# Editing a nanobody against a Streptacidiphilus NTF2 family protein

The surface this nanobody covers is a hydrophobic patch with polar edges, formed mostly by helices and their adjoining loops, on a nuclear transport factor 2 family protein from Streptacidiphilus. The structures and the effects of the edits all come from computation, and none was measured in an experiment.

Target sequence: MNTNTTEISRNVVEAYIEALSSGRIDDAKAMFAEDATWTLGGDLPMSGTWHGRKGIFEDFLGLAFGRLDATTVALNTTNLVAVGDTVVVEWTSDATARDGGHYHQQCAGFFIVRDGLIAAVREYFDTDHARRVLFAA

Starting nanobody (VHH): EVQLVESGGGLVQAGGSLRLFCAASGFTLSKSNIAWLRQAPGKRREWVALIESSGSTNYADSVKDRFTISRDNAKNTVSLQMNSLKPEDTAIYFCARRALYYFNLWGQGTQVTVSS

The predicted pose of the binder on its target:
């Protein structure tokens, strides 16, 4: 195992999480490669692959958070494991949906680090819960 | 410790003015997006004004042209100048740090009461 590669990958993802949680949004976006991807598994309207910093942070995240009351959102990192170029992060997302329902999500993401930047994220969570609370109609 | 503390609230007659202050400790406001929100009795918290790290400002339609948000980087404070106050502006006013599409740090709030 190349401990230097693992440590670099861990530091990149930890710096992203720290910048995001500190409200330094431009710093958080800059931790992603310009052509990075974020893939949400499952069969939700927002599932699939989102390309580039704008696709990820404006289109994907805008769609995801647009169904929540932003004043109630809490995100908490619960675990982080790094091996080589891959960092696996677990977190929770709690919020009130705009229609008043309770949203409580447990998420896992595989962050792939290349050249000191996040090149790809593959995210998984409970799509049944998300569909019932956020996309019911 | 990272915190936001509001001050400057109080009782004012309709048509009057107040200036609210939001002081940050444990982090630098100049790299953050800071908003003022308010919550009137029996209502949901609503957004009022935003100042971005770039210095760009945005306002809710209900306060546009009456309220001005500004930042003093030397004092690490954000302020909200509220002019031409109306009874419907009565609320607890909160400052909050915006992270993407949500708020991850809140002050305890300061009461503003506008009498008719």
């Amino acid at each position: 195992m190349n401990t230097n590669t693992t440590e670099i990958s861990r530091n990149v993802v930890e710096a992203y999480i720290e910048a995001l949680s500190s409200g330094r949004i431009d710093d958080a976006k800059a931790m992603f490669a310009e052509d990075a991807t974020w893939t949400l598994g499952g069969d939700l309207p927002m599932s699939g692959t989102w390309h580039g910093r704008k696709g990820i942070f404006e289109d994907f995240l805008g769609l995801a958070f647009g169904r929540l009351d932003a004043t109630t959102v809490a995100l908490n990192t619960t675990n982080l494991v790094a091996v080589g170029d891959t960092v696996v992060v677990e977190w929770t997302s709690d919020a009130t949906a705009r229609d008043g329902g309770h949203y409580h999500q447990q998420c896992a993401g595989f962050f792939i680090v290349r050249d000191g930047l996040i090149a790809a994220v593959r995210e998984y969570f409970d799509t049944d819960h998300a569909r019932r609370v956020l996309f019911a109609a | 410790e990272v915190q936001l503390v509001e001050s400057g609230g109080g009782l004012v007659q309709a048509g009057g003015s107040l200036r609210l202050f939001c002081a940050a400790s444990g982090f630098t406001l100049s790299k953050s997006n800071i908003a003022w929100l308010r919550q009137a009795p029996g209502k949901r918290r609503e957004w009022v004004a935003l100042i971005e790290s770039s210095g760009s400002t945005n306002y809710a339609d209900s306060v546009k042209d009456r309220f001005t948000i500004s930042r003093d980087n030397a004092k690490n404070t954000v302020s909200l100048q509220m002019n031409s106050l109306k009874p419907e502006d009565t609320a607890i006013y909160f400052c909050a740090r915006r992270a993407l599409y949500y708020f991850n740090l809140w002050g305890q709030g300061t009461q503003v009461t506008v009498s008719s």

Numbering runs sequentially along each chain and follows no antibody scheme. At the start, the binder's CDR3 lays L100, Y101, Y102 and F103 across the patch, while its R97 and N104 hydrogen bond to the target backbone from L20 to S22. In CDR1, K31 rests against target R24. From the framework, R45 and W106 meet target T71, and R44 forms a salt bridge with target D69. Each step edits the running best, which begins as this design.

1. F103->Y raises computed binding. This CDR3 residue lies against target A70 and T71 whether it is phenylalanine or tyrosine. The added hydroxyl may suit a partly polar edge of the site, but no new hydrogen bond appears, so the contacts do not explain the gain. Y103 is carried forward.

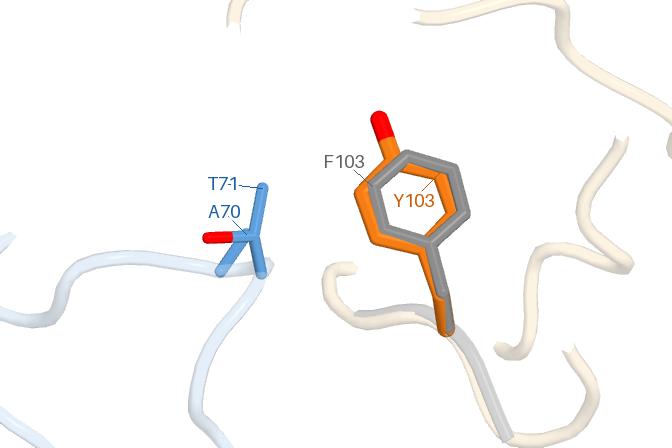
F103->Y beside target A70 and T71, with the old side chain in gray, the new one in orange and target residues in blue. Only one of the repeated predictions is pictured each time, with dashes for its possible hydrogen bonds; some don't hold up in repeat predictions, and the text doesn't count them.

2. S32->N, in CDR1, is expected to help. Serine only grazes target S22 and G23, whereas asparagine hydrogen bonds to their backbone. The longer side chain probably closes a gap to this turn, where the target's glycine leaves the main chain easy to reach. N32 joins Y103 in the running best.

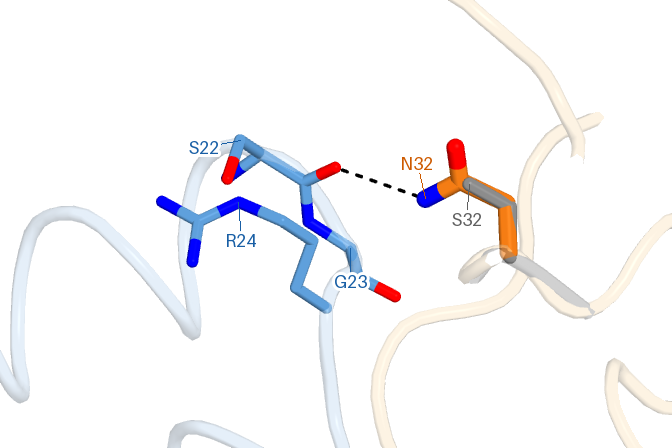
S32->N with target S22, G23 and R24.

3. With N33->R/Y103->F, computed binding goes down sharply. In CDR1, N33 brushes target G23 and I25, and arginine brushes only I25. Binder position 103 keeps its contacts with target A70 and T71, while binder R97 comes away from target G23. The second edit undoes step 1 and likely costs something, and a long, charged arginine may fit poorly beside an isoleucine, but their shares of the loss are unclear. Neither edit is kept.

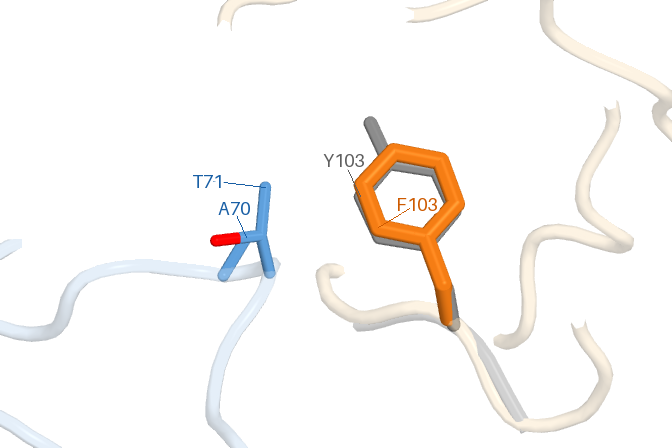
Y103->F with target A70 and T71.

4. Y102->N, in CDR3, is expected to hurt. The tyrosine covers target F65, V73 and L75, whereas asparagine holds on to V73 alone and adds a hydrogen bond to its backbone. The neighbours adjust too: binder L100 trades target I25 for L61, and binder Y101 gains target L75 but loses its contact with G62 and its bond to the F57 backbone. In this setting, the new hydrogen bond apparently does not repay the lost hydrophobic cover. The running best keeps Y102.

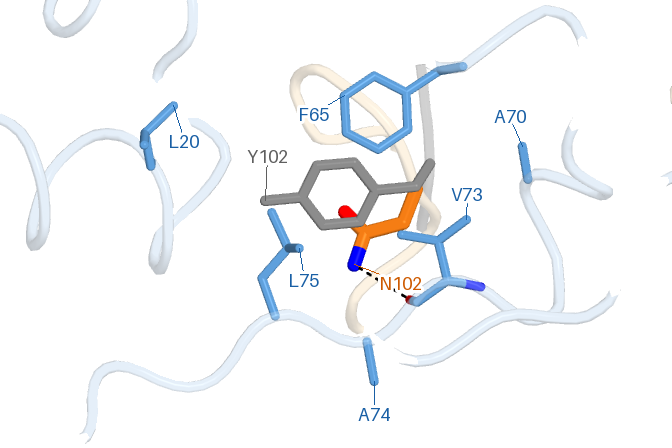
Y102->N among target L20, F65, A70, V73, A74 and L75.

5. Computed binding goes down with A99->G. Either residue makes only glancing contact from this CDR3 position, alanine with target L20 and I25 and glycine with G23 and I25. Elsewhere, binder R97 loses its contact with target G23, and binder N104 loses its bond to the backbone of target L20. Glycine allows many more backbone conformations, so it may loosen the loop that positions those residues. Alanine stays.

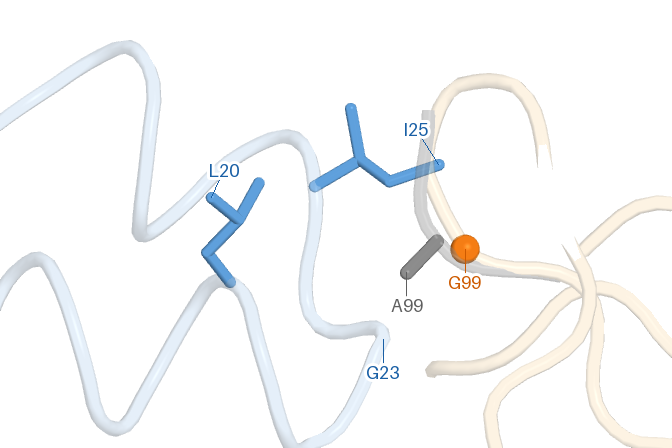
A99->G near target L20, G23 and I25.

6. N32->L leaves computed binding about where it was. The asparagine's backbone bonds to target S22 and G23 give way to leucine lying against G23 and R24. Binder K31 loses its contact with target R24 and a salt bridge that it makes to D27 in the running best, and binder N104 loses its bond to target L20. Nonpolar contact seems able to offset these losses, which suggests there is more than one way to engage this turn. With nothing gained, N32 is retained.

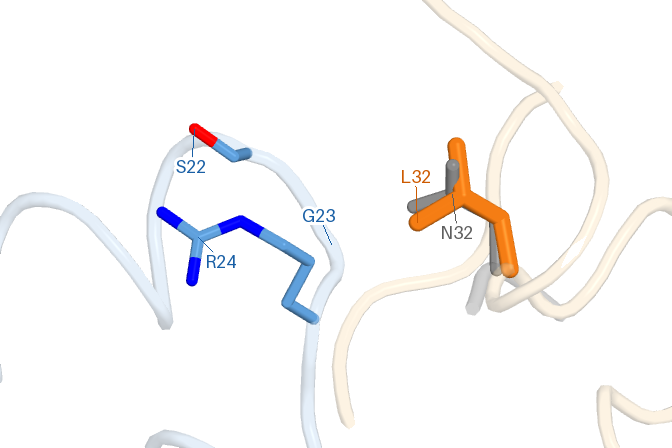
N32->L beside target S22, G23 and R24.

7. R97->L, at the base of CDR3, is expected to hurt a great deal. Arginine hydrogen bonds to the backbone of target S21 and S22 and lies along S22 and G23, while leucine merely rests on S22. Binder N32 also loses its bond to target G23, and binder L100 and N104 lose their hold on target L20. Backbone carbonyls at the end of a helix make good partners for arginine, so R97 plausibly acts as an anchor that steadies the residues around it. The edit is dropped.

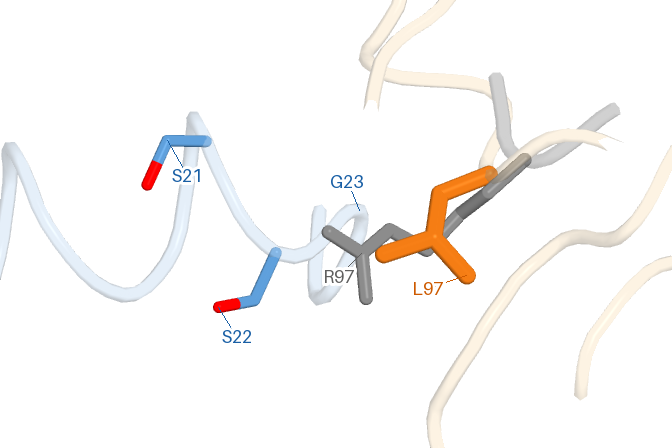
R97->L with target S21, S22 and G23.

8. Y101->L/N104->L sends computed binding far down. In the running best, Y101 bonds to the backbone of target F57 and E58 and sits against L61, G62 and F65, while binder N104 bonds to the backbone of target L20 and S21. The variant cannot be placed reliably on the target, so its contacts are unknown. Leucine side chains cannot form hydrogen bonds, which may be the trouble, but neither CDR3 edit can be blamed individually. Both are discarded.

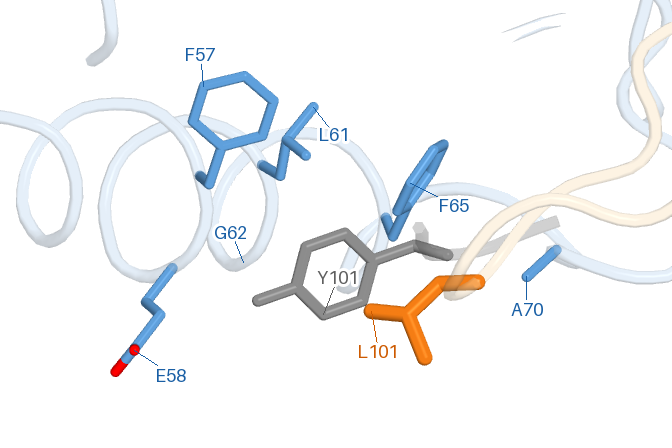
Y101->L among target F57, E58, L61, G62, F65 and A70.

9. For S53->G, in CDR2, computed binding goes down steeply. Serine makes only a faint contact with target D26, and glycine has no lasting contact at all. That difference seems too small to account for the result, but binder N32 also loses its backbone bonds to target S22 and G23. One reading is that S53 helps hold the neighbouring CDR1 in position. The running best is unchanged.

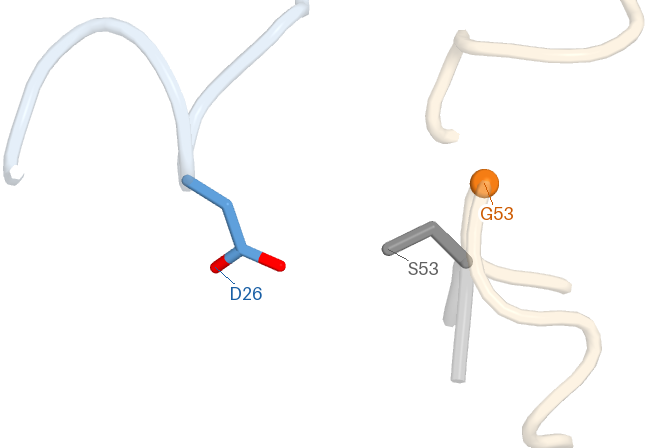
S53->G near target D26.

10. Y101->N is expected to hurt badly. No dependable model of the complex emerges, leaving only the old contacts to reason from. Asparagine can form hydrogen bonds, but it lacks the broad ring that tyrosine sets against target L61, G62 and F65. A small polar group is probably a poor match for so hydrophobic a spot. Y101 remains.

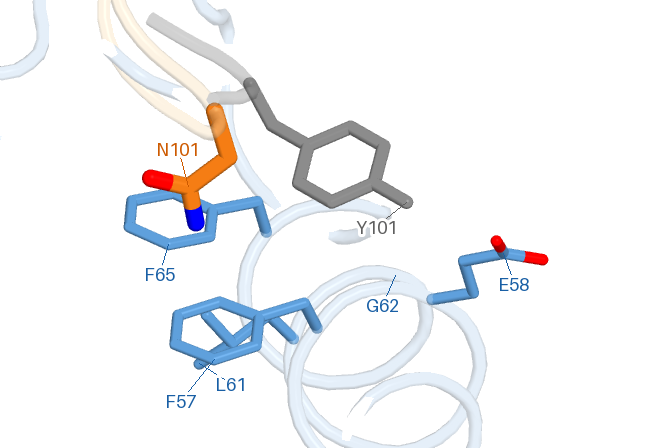
Y101->N overlaid on the earlier design's pose, with target F57, E58, L61, G62 and F65.

11. With R98->W/Y102->N, computed binding goes up. At CDR3 position 98, arginine only skims target G23 and I25, whereas tryptophan settles against I25 and A70. Binder N102 again gives up target F65 and L75 and bonds to the V73 backbone. Binder Y101 gains a hydrogen bond to target Y16 while losing its bond to F57 and its contact with G62. Binder L100 adds target L61, and framework R44 bonds to the backbone of the target's own R98. Because Y102->N alone lowers computed binding on the same background in step 4, the tryptophan is what turns the result around, perhaps by replacing lost hydrophobic cover. Whether it needs the smaller N102 nearby is untested. Both edits enter the running best.

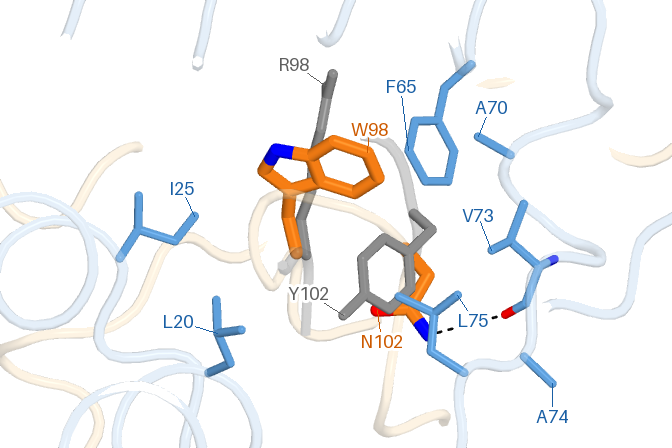
R98->W/Y102->N among target L20, I25, F65, A70, V73 and L75.

12. N32->E lowers computed binding by a wide margin. Asparagine bonds to the backbone of target S22 and G23, and the glutamate variant has no trustworthy placement to compare with it. Since leucine is tolerated in step 6, losing those bonds is unlikely to be the whole cause. More probably, a negative charge sits badly against the backbone carbonyls of this turn. The edit is not kept.

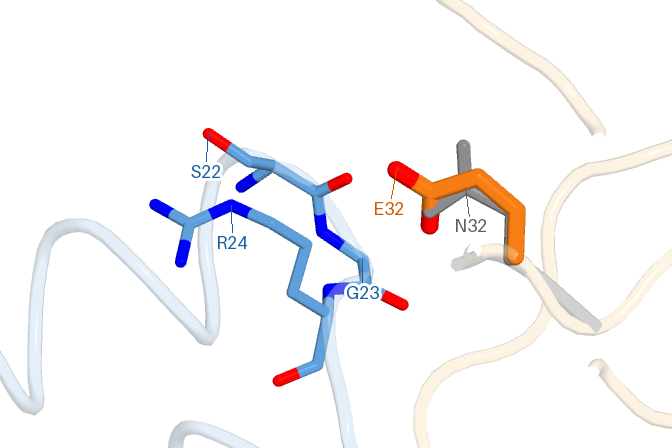
N32->E overlaid on the earlier design's pose, with target S22, G23 and R24.

13. N32->G/W98->R is expected to hurt severely. Glycine just grazes target G23 where asparagine had backbone bonds, and arginine only brushes G23, I25 and A70 in place of the tryptophan's close fit. Binder K31 also parts from target R24 and D27, and binder L100 from target I25. The variant amounts to the design from step 4 with a glycine in CDR1, so both edits plausibly contribute. The running best keeps N32 and W98.

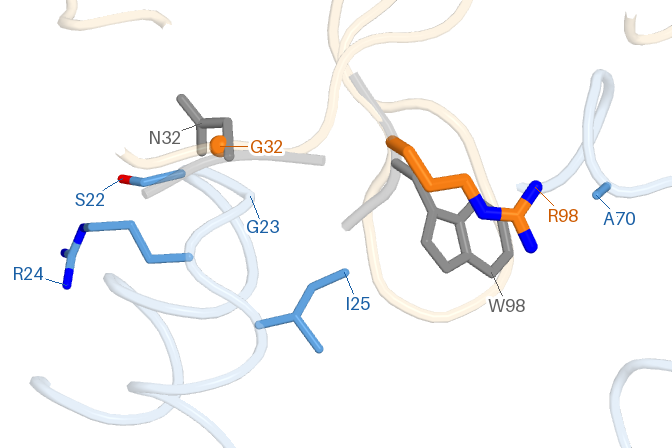
N32->G/W98->R with target S22, G23, R24, I25 and A70.

14. Computed binding goes far down with Y101->D. By now the tyrosine bonds to target Y16 and is surrounded by L20, L61, F65 and L75. The variant's position on the target is too uncertain to give contacts, but burying a short, charged side chain among those residues should be costly. Together with step 10, this suggests that the site prefers a large, mostly nonpolar ring. Tyrosine is retained.

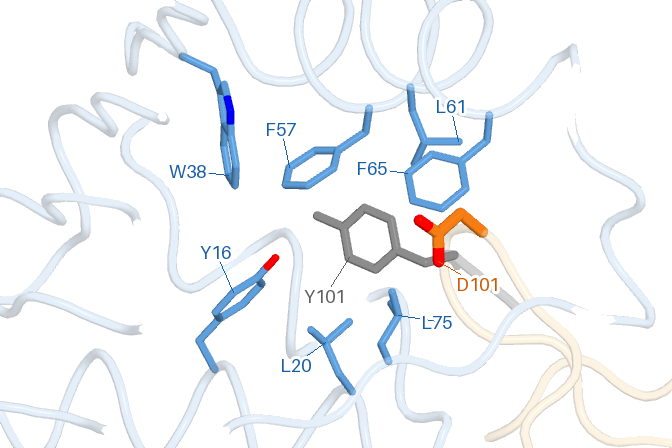
Y101->D overlaid on the earlier design's pose, with target Y16, L20, W38, F57, L61, F65 and L75.

15. A99->Q/L100->I brings a large fall in computed binding. Before the edits, A99 lightly touches target L20, G23 and I25, and binder L100 nestles among target L20, I25, F57 and L61. Afterwards, the modelling finds no convincing arrangement of the two proteins. Glutamine may be too bulky for the alanine's place, or isoleucine, which branches closer to the backbone, may fit less well than leucine. The pair cannot separate these explanations, and neither edit is carried forward.

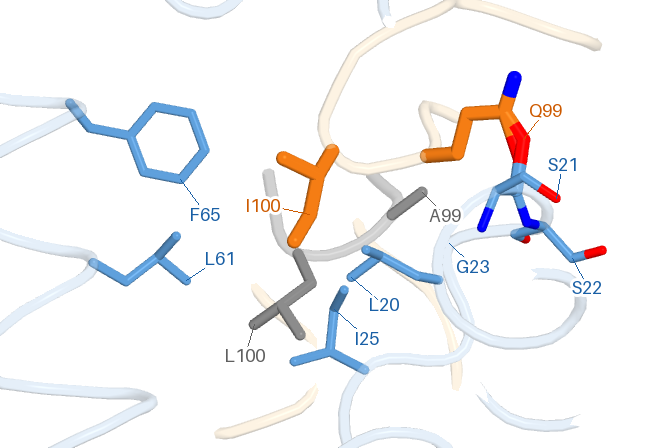
A99->Q/L100->I with target L20, S21, S22, G23, I25, L61 and F65.

16. N32->F/R97->I is expected to hurt greatly. Between them, the original residues hydrogen bond to the target backbone from S21 to G23, which neither new side chain can do. The variant yields no reliable binding geometry. Step 7 suggests that losing the arginine could be enough to explain the result, so little can be concluded about the phenylalanine. Both edits are set aside.

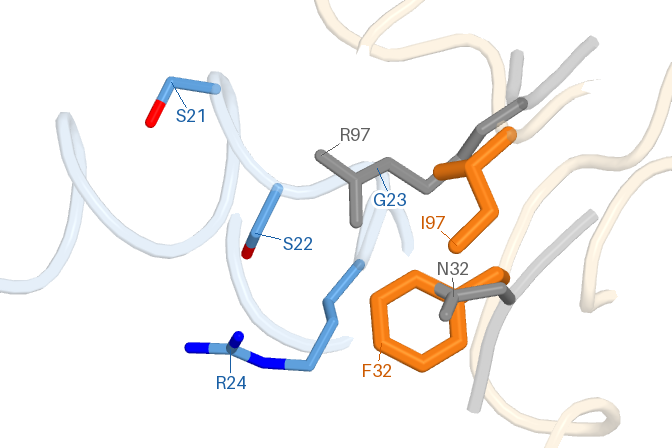
N32->F/R97->I with target S21, S22, G23 and R24.

The best design overall is the one from step 11, which carries S32->N/R98->W/Y102->N/F103->Y. Its computed binding is far above that of the start, and its interface is predicted with confidence.

Final sequence: EVQLVESGGGLVQAGGSLRLFCAASGFTLSKNNIAWLRQAPGKRREWVALIESSGSTNYADSVKDRFTISRDNAKNTVSLQMNSLKPEDTAIYFCARWALYNYNLWGQGTQVTVSS

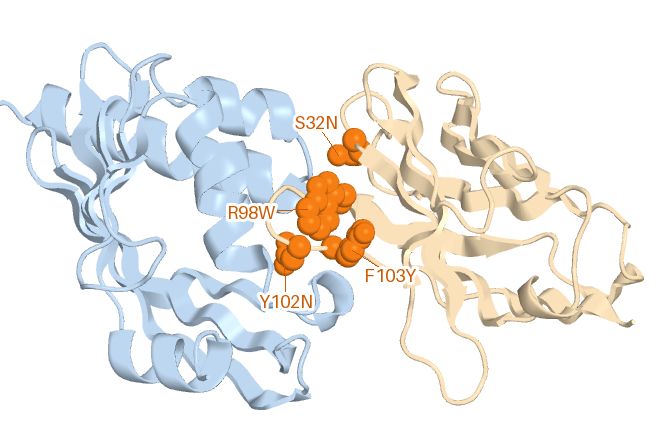
The whole final complex, with the target in pale blue, the binder in pale orange and the side chains that differ from the start as orange spheres.

On the target's hydrophobic patch, the predictions favor large, mostly nonpolar CDR3 side chains. Binder W98 spans target I25 and A70, binder L100 fits among target L20, I25, F57 and L61, and binder Y101 covers target L20, L61, F65 and L75 while bonding to Y16. Tyrosine is preferred over phenylalanine at binder position 103, next to target A70 and T71. Asparagine at binder position 102 reaches the backbone of target V73, but among the designs tried it is favored only together with W98.

Along the target backbone from L20 to G23, the predictions favor side chains that can donate hydrogen bonds, supplied by binder R97, N104 and N32. The case is clearest for R97. N104 is only changed as part of a pair, and leucine does about as well as asparagine at position 32.

The binder changes they disfavor are a negative charge at 32 or 101, a small polar residue at 101, and an aliphatic replacement for R97. They also argue against glycine at 53 or 99, where residues that hardly meet the target appear to support the ones that do.